A phenylalanine near the C terminus offers a large aromatic surface at this site on the small subunit of nitrite reductase (NAD(P)H) from Gammaproteobacteria. The binder is a nanobody. All structures and binding outcomes here are computational estimates, and none has been measured.

Target sequence: MQRVCELSDLAPNSGVCALINNVQVAIFQLVDSKSQTSVYALSNWDPIGKANVMYRGLIGSISDEPVICSPLYKQHYSLVTGRCFESEEMHLSVYRCVVENQHVFVGLADAATFAA

Starting nanobody: EVQLVESGGGLVQAGGSLRLFCAASGFTFSEYLMAWLRQAPGKRREWVAYIYPSGSARYADSVRDRFTISRDNAKNTVSLQMNSLKPEDTAIYFCAARPATPRVNSRGDSGETHWGQGTQVTVSS

Predicted structure:
């Protein structure tokens, strides 16, 4: 696990990009109706758009599943599983992301996805 | 200490049915996405189905309309009903769990995926 930023560096319901061991990681913060924060870390590489743009996507929900919408071609990836809703073959790597003492940590070694 | 224990696998004739079960412990089950994946001999592990805490489910195209994933949040179990089984469904089936909403400051919720040991399903012609 590598310390990446402070939680305060993340705006609510938005994403930032971090470079971790030469991997671009998109990190999102979601705040629910009870002011509870959750954080997600995924690959910033959009495999459909072939560009590192996922951090700029629009956050949404499909059937209560949190998603990120690509800014290039509007496909939706699950923030939890990395699966693309529109193309079964496409996915984002999903990384471990935790907050301890207001610091955000990301682990690339535990990038298990339901796509593999 | 997270545990996922699969059961219900076995040998079945083509066209038959099986129901797999996964008993979960060591985490807040109602906050986790639960999934079934499978690995056939000589192939990569592939996803089969997952179910969100709300009960909303997604399926791989190869099993849509034949398999049904369900969960019982009161008993901390997830199941996979497999109907109209085919020889190509032969695989080791794994239960998996991932936090649906990883909470800030949760010590036991590290955001990692948890895996069971798997249960063998063999479909003969």
């Amino acid at each position: 696990m590598q310390r990446v930023c402070e939680l305060s560096d993340l705006a609510p319901n938005s994403g930032v990009c971090a470079l971790i061991n030469n991997v671009q990681v998109a990190i999102f913060q979601l705040v629910d109706s009870k002011s509870q924060t959750s954080v997600y870390a995924l690959s910033n590489w959009d495999p459909i758009g072939k560009a590192n743009v996922m951090y700029r996507g629009l956050i949404g929900s499909i059937s209560d599943e949190p998603v990120i919408c690509s800014p290039l071609y509007k496909q939706h990836y699950s923030l939890v599983t990395g699966r693309c809703f529109e193309s079964e073959e496409m996915h984002l790597s999903v990384y471990r992301c935790v907050v301890e003492n207001q610091h955000v940590f990301v682990g690339l070694a535990d990038a298990a996805t339901f796509a593999a | 200490e997270v545990q996922l224990v699969e059961s219900g696998g076995g040998l079945v004739q083509a066209g038959g049915s099986l129901r797999l079960f996964c008993a979960a412990s060591g985490f807040t089950f109602s906050e986790y996405l639960m999934a079934w994946l499978r690995q056939a001999p000589g192939k990569r592990r592939e996803w089969v189905a997952y179910i969100y805490p709300s009960g909303s489910a997604r399926y791989a195209d190869s099993v849509r309309d034949r398999f049904t994933i369900s969960r019982d949040n009161a008993k901390n179990t997830v199941s996979l009903q497999m109907n109209s089984l085919k020889p190509e469904d032969t695989a080791i089936y794994f239960c998996a769990a991932r936090p649906a909403t990883p909470r800030v400051n949760s010590r036991g919720d590290s955001g990692e995926t948890h895996w069971g040991q798997g249960t063998q399903v063999t479909v003969s012609s």

Numbering is sequential along each chain and follows no antibody scheme. Initially, binder Leu33, Ala35, Leu37 and Arg98 gather around that phenylalanine, target Phe114. Each step modifies the incumbent, the best design so far, and is compared with it.

## Step 1: Arg98

Changing arginine 98 to glutamate in CDR3 greatly reduces predicted binding. The arginine lies against target Val80 and Phe114 and hydrogen-bonds to the backbone of Val80 and Ala112. The variant cannot be placed reliably, perhaps because glutamate is shorter and cannot donate those bonds.

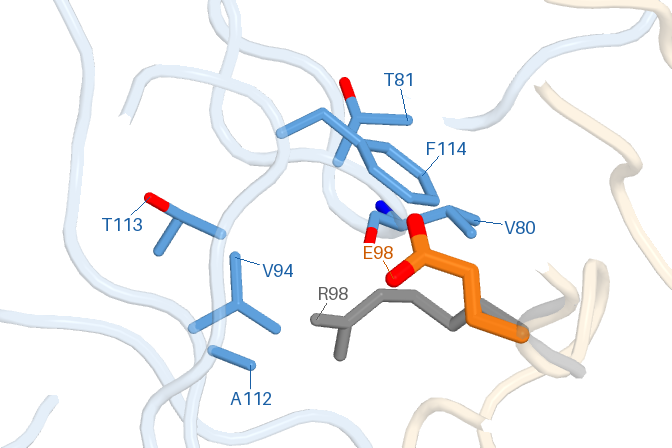
Arginine 98 (gray) to glutamate (orange), overlaid on the earlier pose, with target Val80, Ala112 and Phe114 (blue). The close-ups each come from a single predicted structure, whose polar contacts are dashed; some don't hold up in repeat predictions, and the text doesn't count them.

## Step 2: Leu33

With leucine 33 to serine in CDR1, predicted binding falls sharply. Leucine rests against target Phe114, and the variant has no dependable pose. A small polar side chain probably covers the ring poorly.

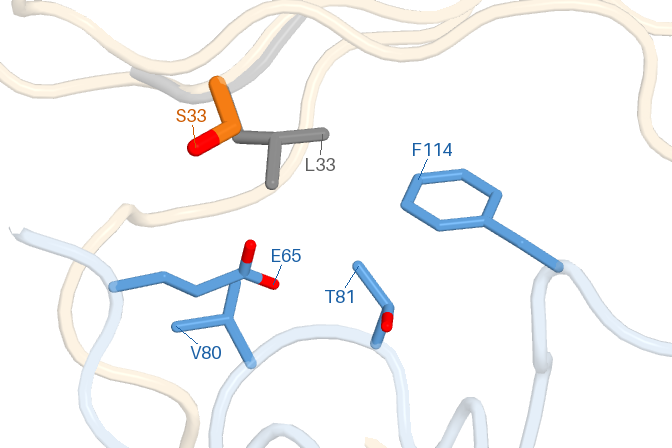
Leucine 33 to serine, overlaid on the earlier pose, with target Val80, Thr81 and Phe114.

## Step 3: Tyr50 and Arg98

Together, tyrosine 50 to glutamate in CDR2 and arginine 98 to tyrosine reduce predicted binding. Glu50 gains a salt bridge to target Arg83, but replaces a hydrogen bond to target Glu65 with a nearby like charge. Tyr98 touches target Val80 and Thr81 without arginine's hydrogen bonds. The nanobody shifts, gaining framework contacts around target Glu88 while its residues 33, 35 and 37 leave Phe114. Neither substitution can be blamed alone.

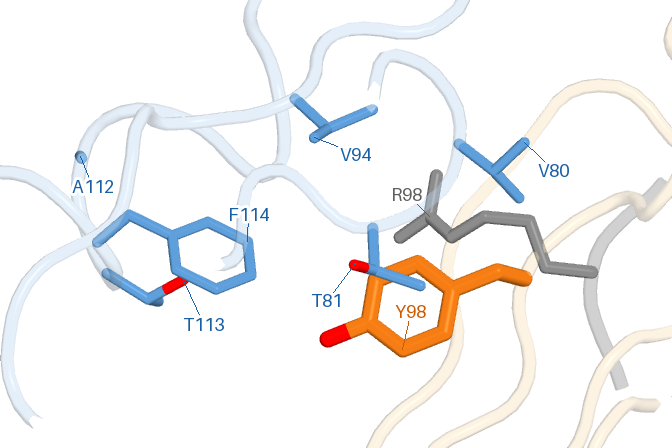
Arginine 98 to tyrosine, with target Val80, Thr81 and Phe114.

## Step 4: Asp109

Changing aspartate 109 to serine in CDR3 improves predicted binding. Aspartate only grazes target Val98, whereas serine sits against it and hydrogen-bonds to target Arg96. Neighbouring binder Ser110 gains contact with target Cys97 and a hydrogen bond to the Val39 backbone. A smaller, neutral residue may let the loop settle against this strand. The variant becomes the incumbent.

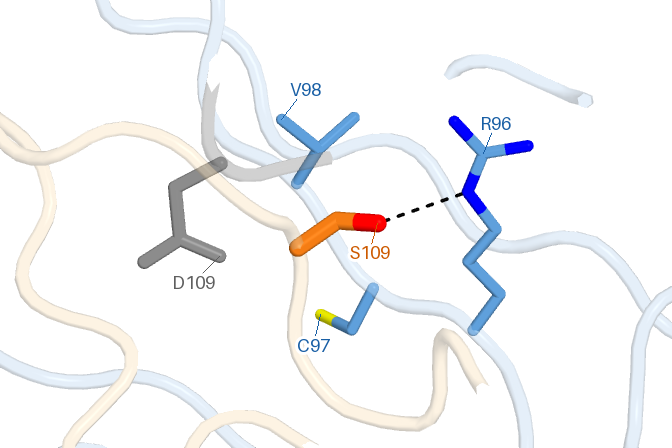
Aspartate 109 to serine, with the old binder overlaid on the new pose beside target Arg96, Cys97 and Val98.

## Step 5: Ser110

Predicted binding is greatly reduced by serine 110 to tyrosine in CDR3. The serine pairs its backbone with target Cys97 and hydrogen-bonds to the Val39 backbone. No reliable complex emerges, suggesting too little room for a ring.

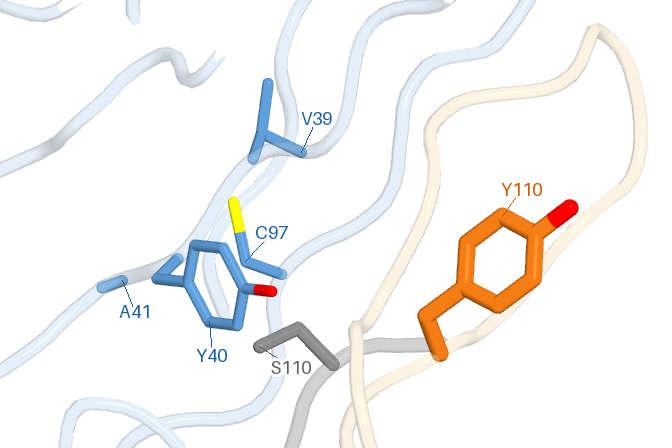
Serine 110 to tyrosine, overlaid on the earlier pose, with target Val39, Tyr40 and Cys97.

## Step 6: Ser110

The substitution of serine 110 to valine strongly reduces predicted binding and leaves the pose uncertain. Valine lacks the hydroxyl that reaches target Val39. Taken with tyrosine, this suggests a tight space suited to a small polar residue.

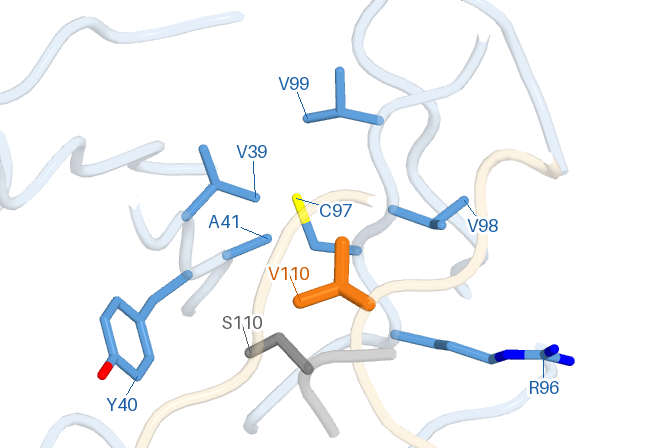
Serine 110 to valine, overlaid on the earlier pose, with target Val39, Cys97 and Val98.

## Step 7: Thr101

With threonine 101 to aspartate in CDR3, predicted binding drops steeply. Threonine only brushes target Ser38 and Tyr40, so its contacts do not explain why the variant lacks a trustworthy pose.

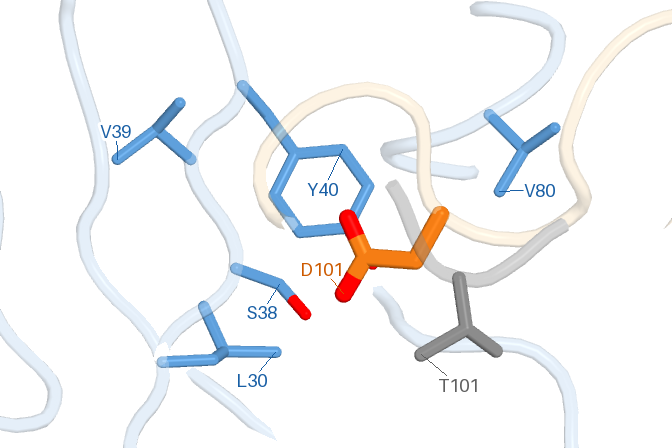
Threonine 101 to aspartate, overlaid on the earlier pose, with target Ser38 and Tyr40.

## Step 8: Arg98

Changing arginine 98 to isoleucine greatly reduces predicted binding, and placement becomes unreliable. Isoleucine could offer a hydrophobic surface to target Val80 and Phe114, but that apparently cannot replace arginine's reach and hydrogen bonding.

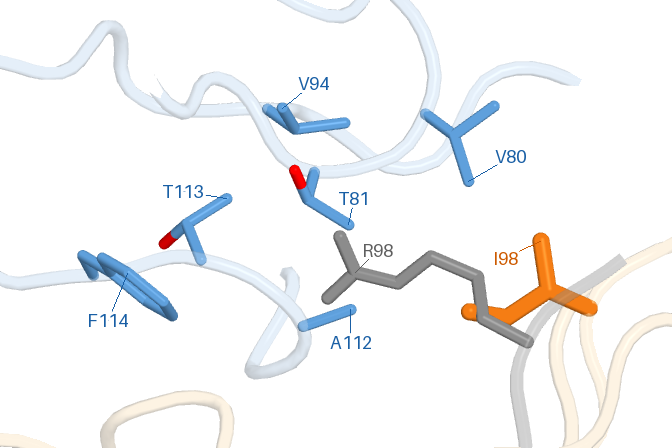
Arginine 98 to isoleucine, with target Val80, Ala112 and Phe114.

## Step 9: Thr113

Predicted binding falls sharply with threonine 113 to tyrosine in the binder's CDR3. Threonine sits against target Ala112, and the variant finds no convincing arrangement. Tyrosine may be unable to reproduce the fit of this compact polar residue.

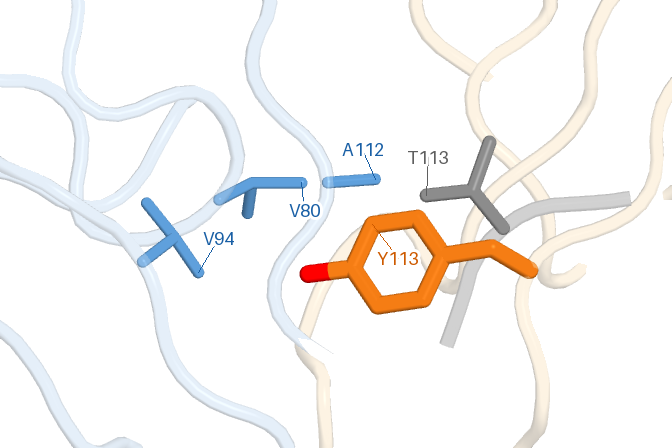
Binder threonine 113 to tyrosine, overlaid on the earlier pose, with target Val80, Val94 and Ala112.

## Step 10: Arg98 and Ser110

Combining arginine 98 to histidine with serine 110 to glycine greatly reduces predicted binding. His98 keeps only the contact with target Phe114, and Gly110 merely skims target Cys97 and Val98. Both positions lose their hydrogen bonds. Binder Tyr52 also leaves target Val80, and binder Ser109 leaves Arg96 and Val98. Either substitution could be responsible.

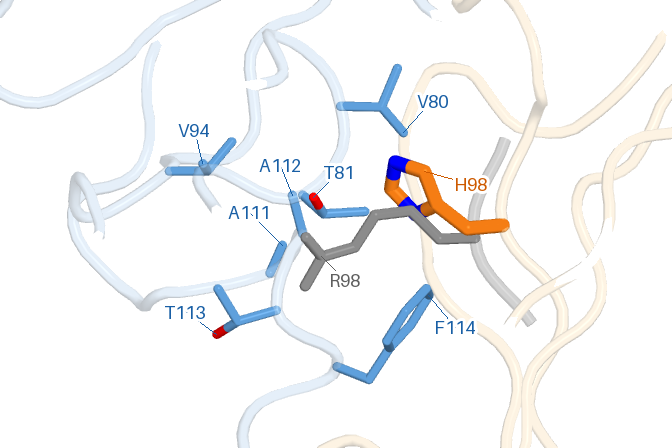
Arginine 98 to histidine, with target Val80, Ala112 and Phe114.

## Step 11: Arg103

The substitution of arginine 103 to proline in CDR3 strongly reduces predicted binding. Arginine forms a salt bridge with target Asp32 and a hydrogen bond with Gln36. Proline's side chain can supply neither and may distort the loop; the variant's position is unresolved.

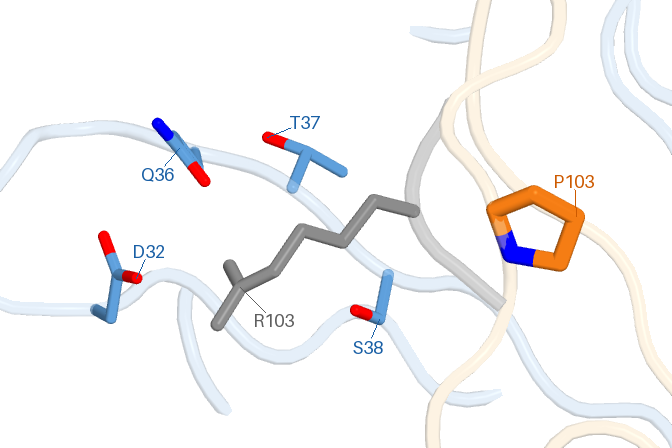
Arginine 103 to proline, overlaid on the earlier pose, with target Asp32 and Gln36.

## Step 12: Arg98 and Ser109

Predicted binding is reduced when arginine 98 to lysine accompanies serine 109 to aspartate. Lysine still touches target Val80 and Phe114 but makes no hydrogen bonds to the target backbone. Asp109 undoes the contacts gained in step 4, although binder Ser56 picks up target Ser63. The reversion alone is expected to be unfavorable, so lysine's share is unclear.

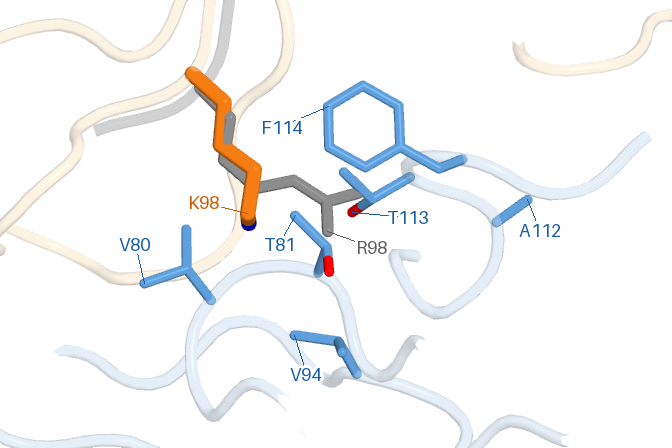
Arginine 98 to lysine, with target Val80, Ala112 and Phe114.

## Step 13: Thr113

Changing binder threonine 113 to valine greatly reduces predicted binding, with no dependable pose. Valine is close to threonine in size, so bulk cannot account for both this result and tyrosine's. A precisely placed hydroxyl may matter, though the contact with target Ala112 does not show why.

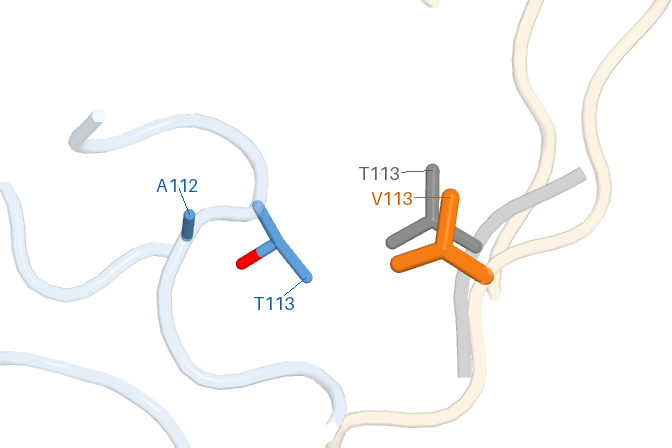
Binder threonine 113 to valine, with target Ala112 and Thr113.

## Step 14: Val104

With valine 104 to tyrosine in CDR3, predicted binding is much reduced. Valine nestles against target Thr37 and Val99, pairing its backbone with Thr37. The variant cannot be positioned with confidence, possibly because the ring forces that pairing apart.

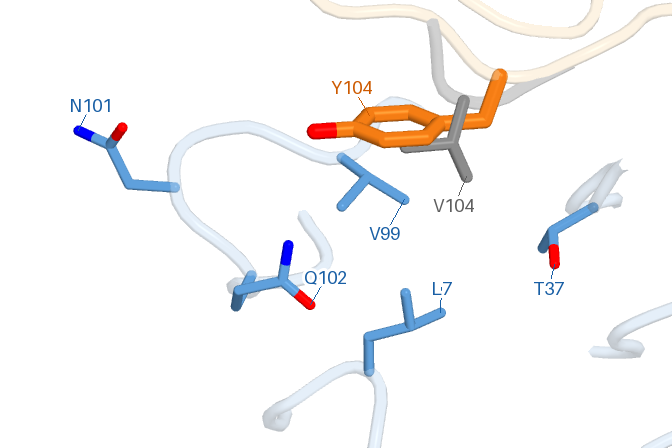
Valine 104 to tyrosine, with target Leu7, Thr37 and Val99.

## Step 15: Tyr52

Predicted binding is greatly improved by tyrosine 52 to leucine in CDR2. Tyrosine spans target Asp64, Glu65, Pro66 and Val80, whereas leucine touches only Glu65. Binder Ser109 also loses its hydrogen bond to target Arg96. These losses do not explain the gain, although a smaller side chain may fit with less strain. Leu52 joins Ser109 in the incumbent.

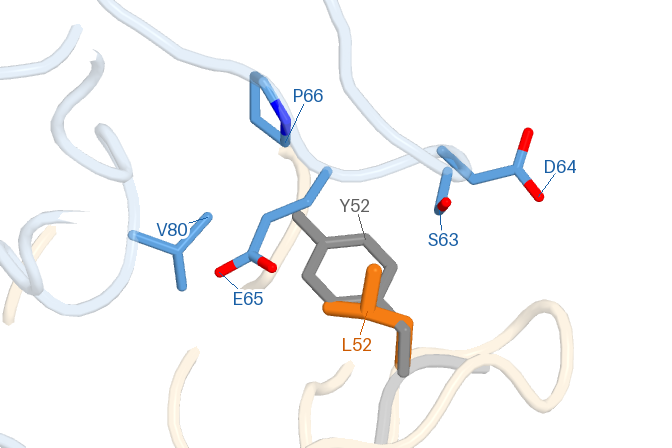
Tyrosine 52 to leucine, with target Asp64, Glu65, Pro66 and Val80.

## Step 16: Ala96 and Gly111

Together, alanine 96 to isoleucine and glycine 111 to tryptophan, both in CDR3, improve predicted binding. Where glycine scarcely reaches the target, Trp111 lies against target Arg96 and hydrogen-bonds to it through the binder backbone. Position 96 trades contact with target Phe114 for a glancing one with target Thr113.

Binder Leu37, Glu46 and Ser56 gain contacts with target Thr113, Ala116 and Ser63, respectively. Meanwhile, binder Leu33 leaves target Phe114, Val104 leaves target Leu7, and Ser110 loses its bond to target Val39. Aromatic rings often pair well with arginine, but neither substitution is tested alone. Both are retained.

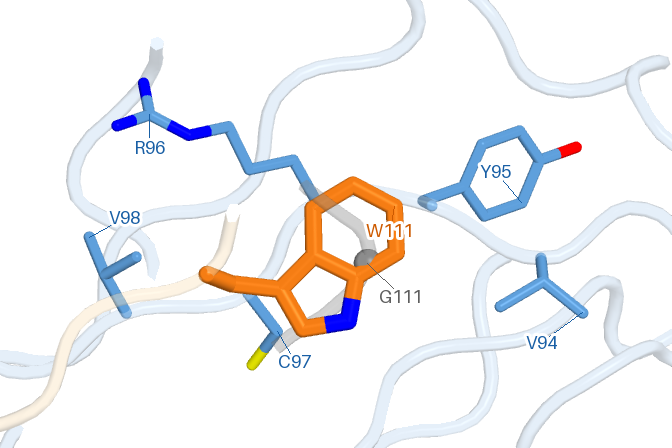
Glycine 111 to tryptophan, with the old binder overlaid on the new pose beside target Val94, Tyr95 and Arg96.

## Final design

The best design carries Leu52, Ile96, Ser109 and Trp111. Its predicted binding is greatly improved over the start, and its interface is modelled with confidence.

Final sequence: EVQLVESGGGLVQAGGSLRLFCAASGFTFSEYLMAWLRQAPGKRREWVAYILPSGSARYADSVRDRFTISRDNAKNTVSLQMNSLKPEDTAIYFCIARPATPRVNSRGSSWETHWGQGTQVTVSS

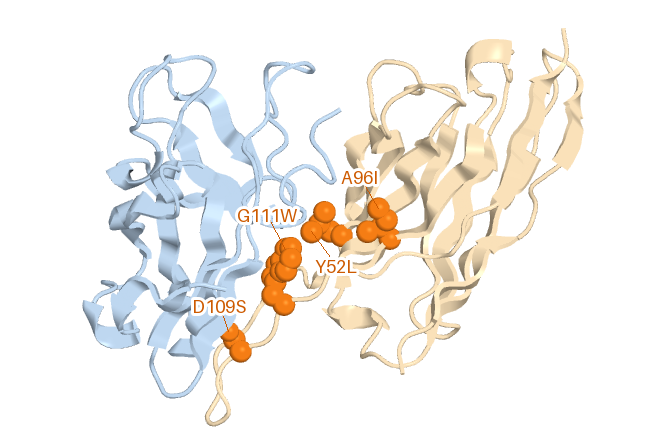
The final complex, with the target pale blue, the binder pale orange and side chains that differ from the start as orange spheres.

The predictions favor hydrophobic cover for target Phe114, supplied by binder Ala35, Leu37, Trp47 and Tyr50, with Leu33 nearby on target Val80 and Thr81. At binder position 98 they favor arginine, which combines packing with hydrogen bonding to the target backbone. Along the target strands, they favor a CDR3 with Arg103 opposite target Asp32, a compact Val104, and small polar serines at 109 and 110. Leucine is preferred to tyrosine at 52, and Ile96 and Trp111 are supported as a pair.

The predictions disfavor serine at binder position 33, acidic residues at 98, 101 or 109, isoleucine at 98, proline at 103, tyrosine at 104, and either tyrosine or valine at 110 or 113.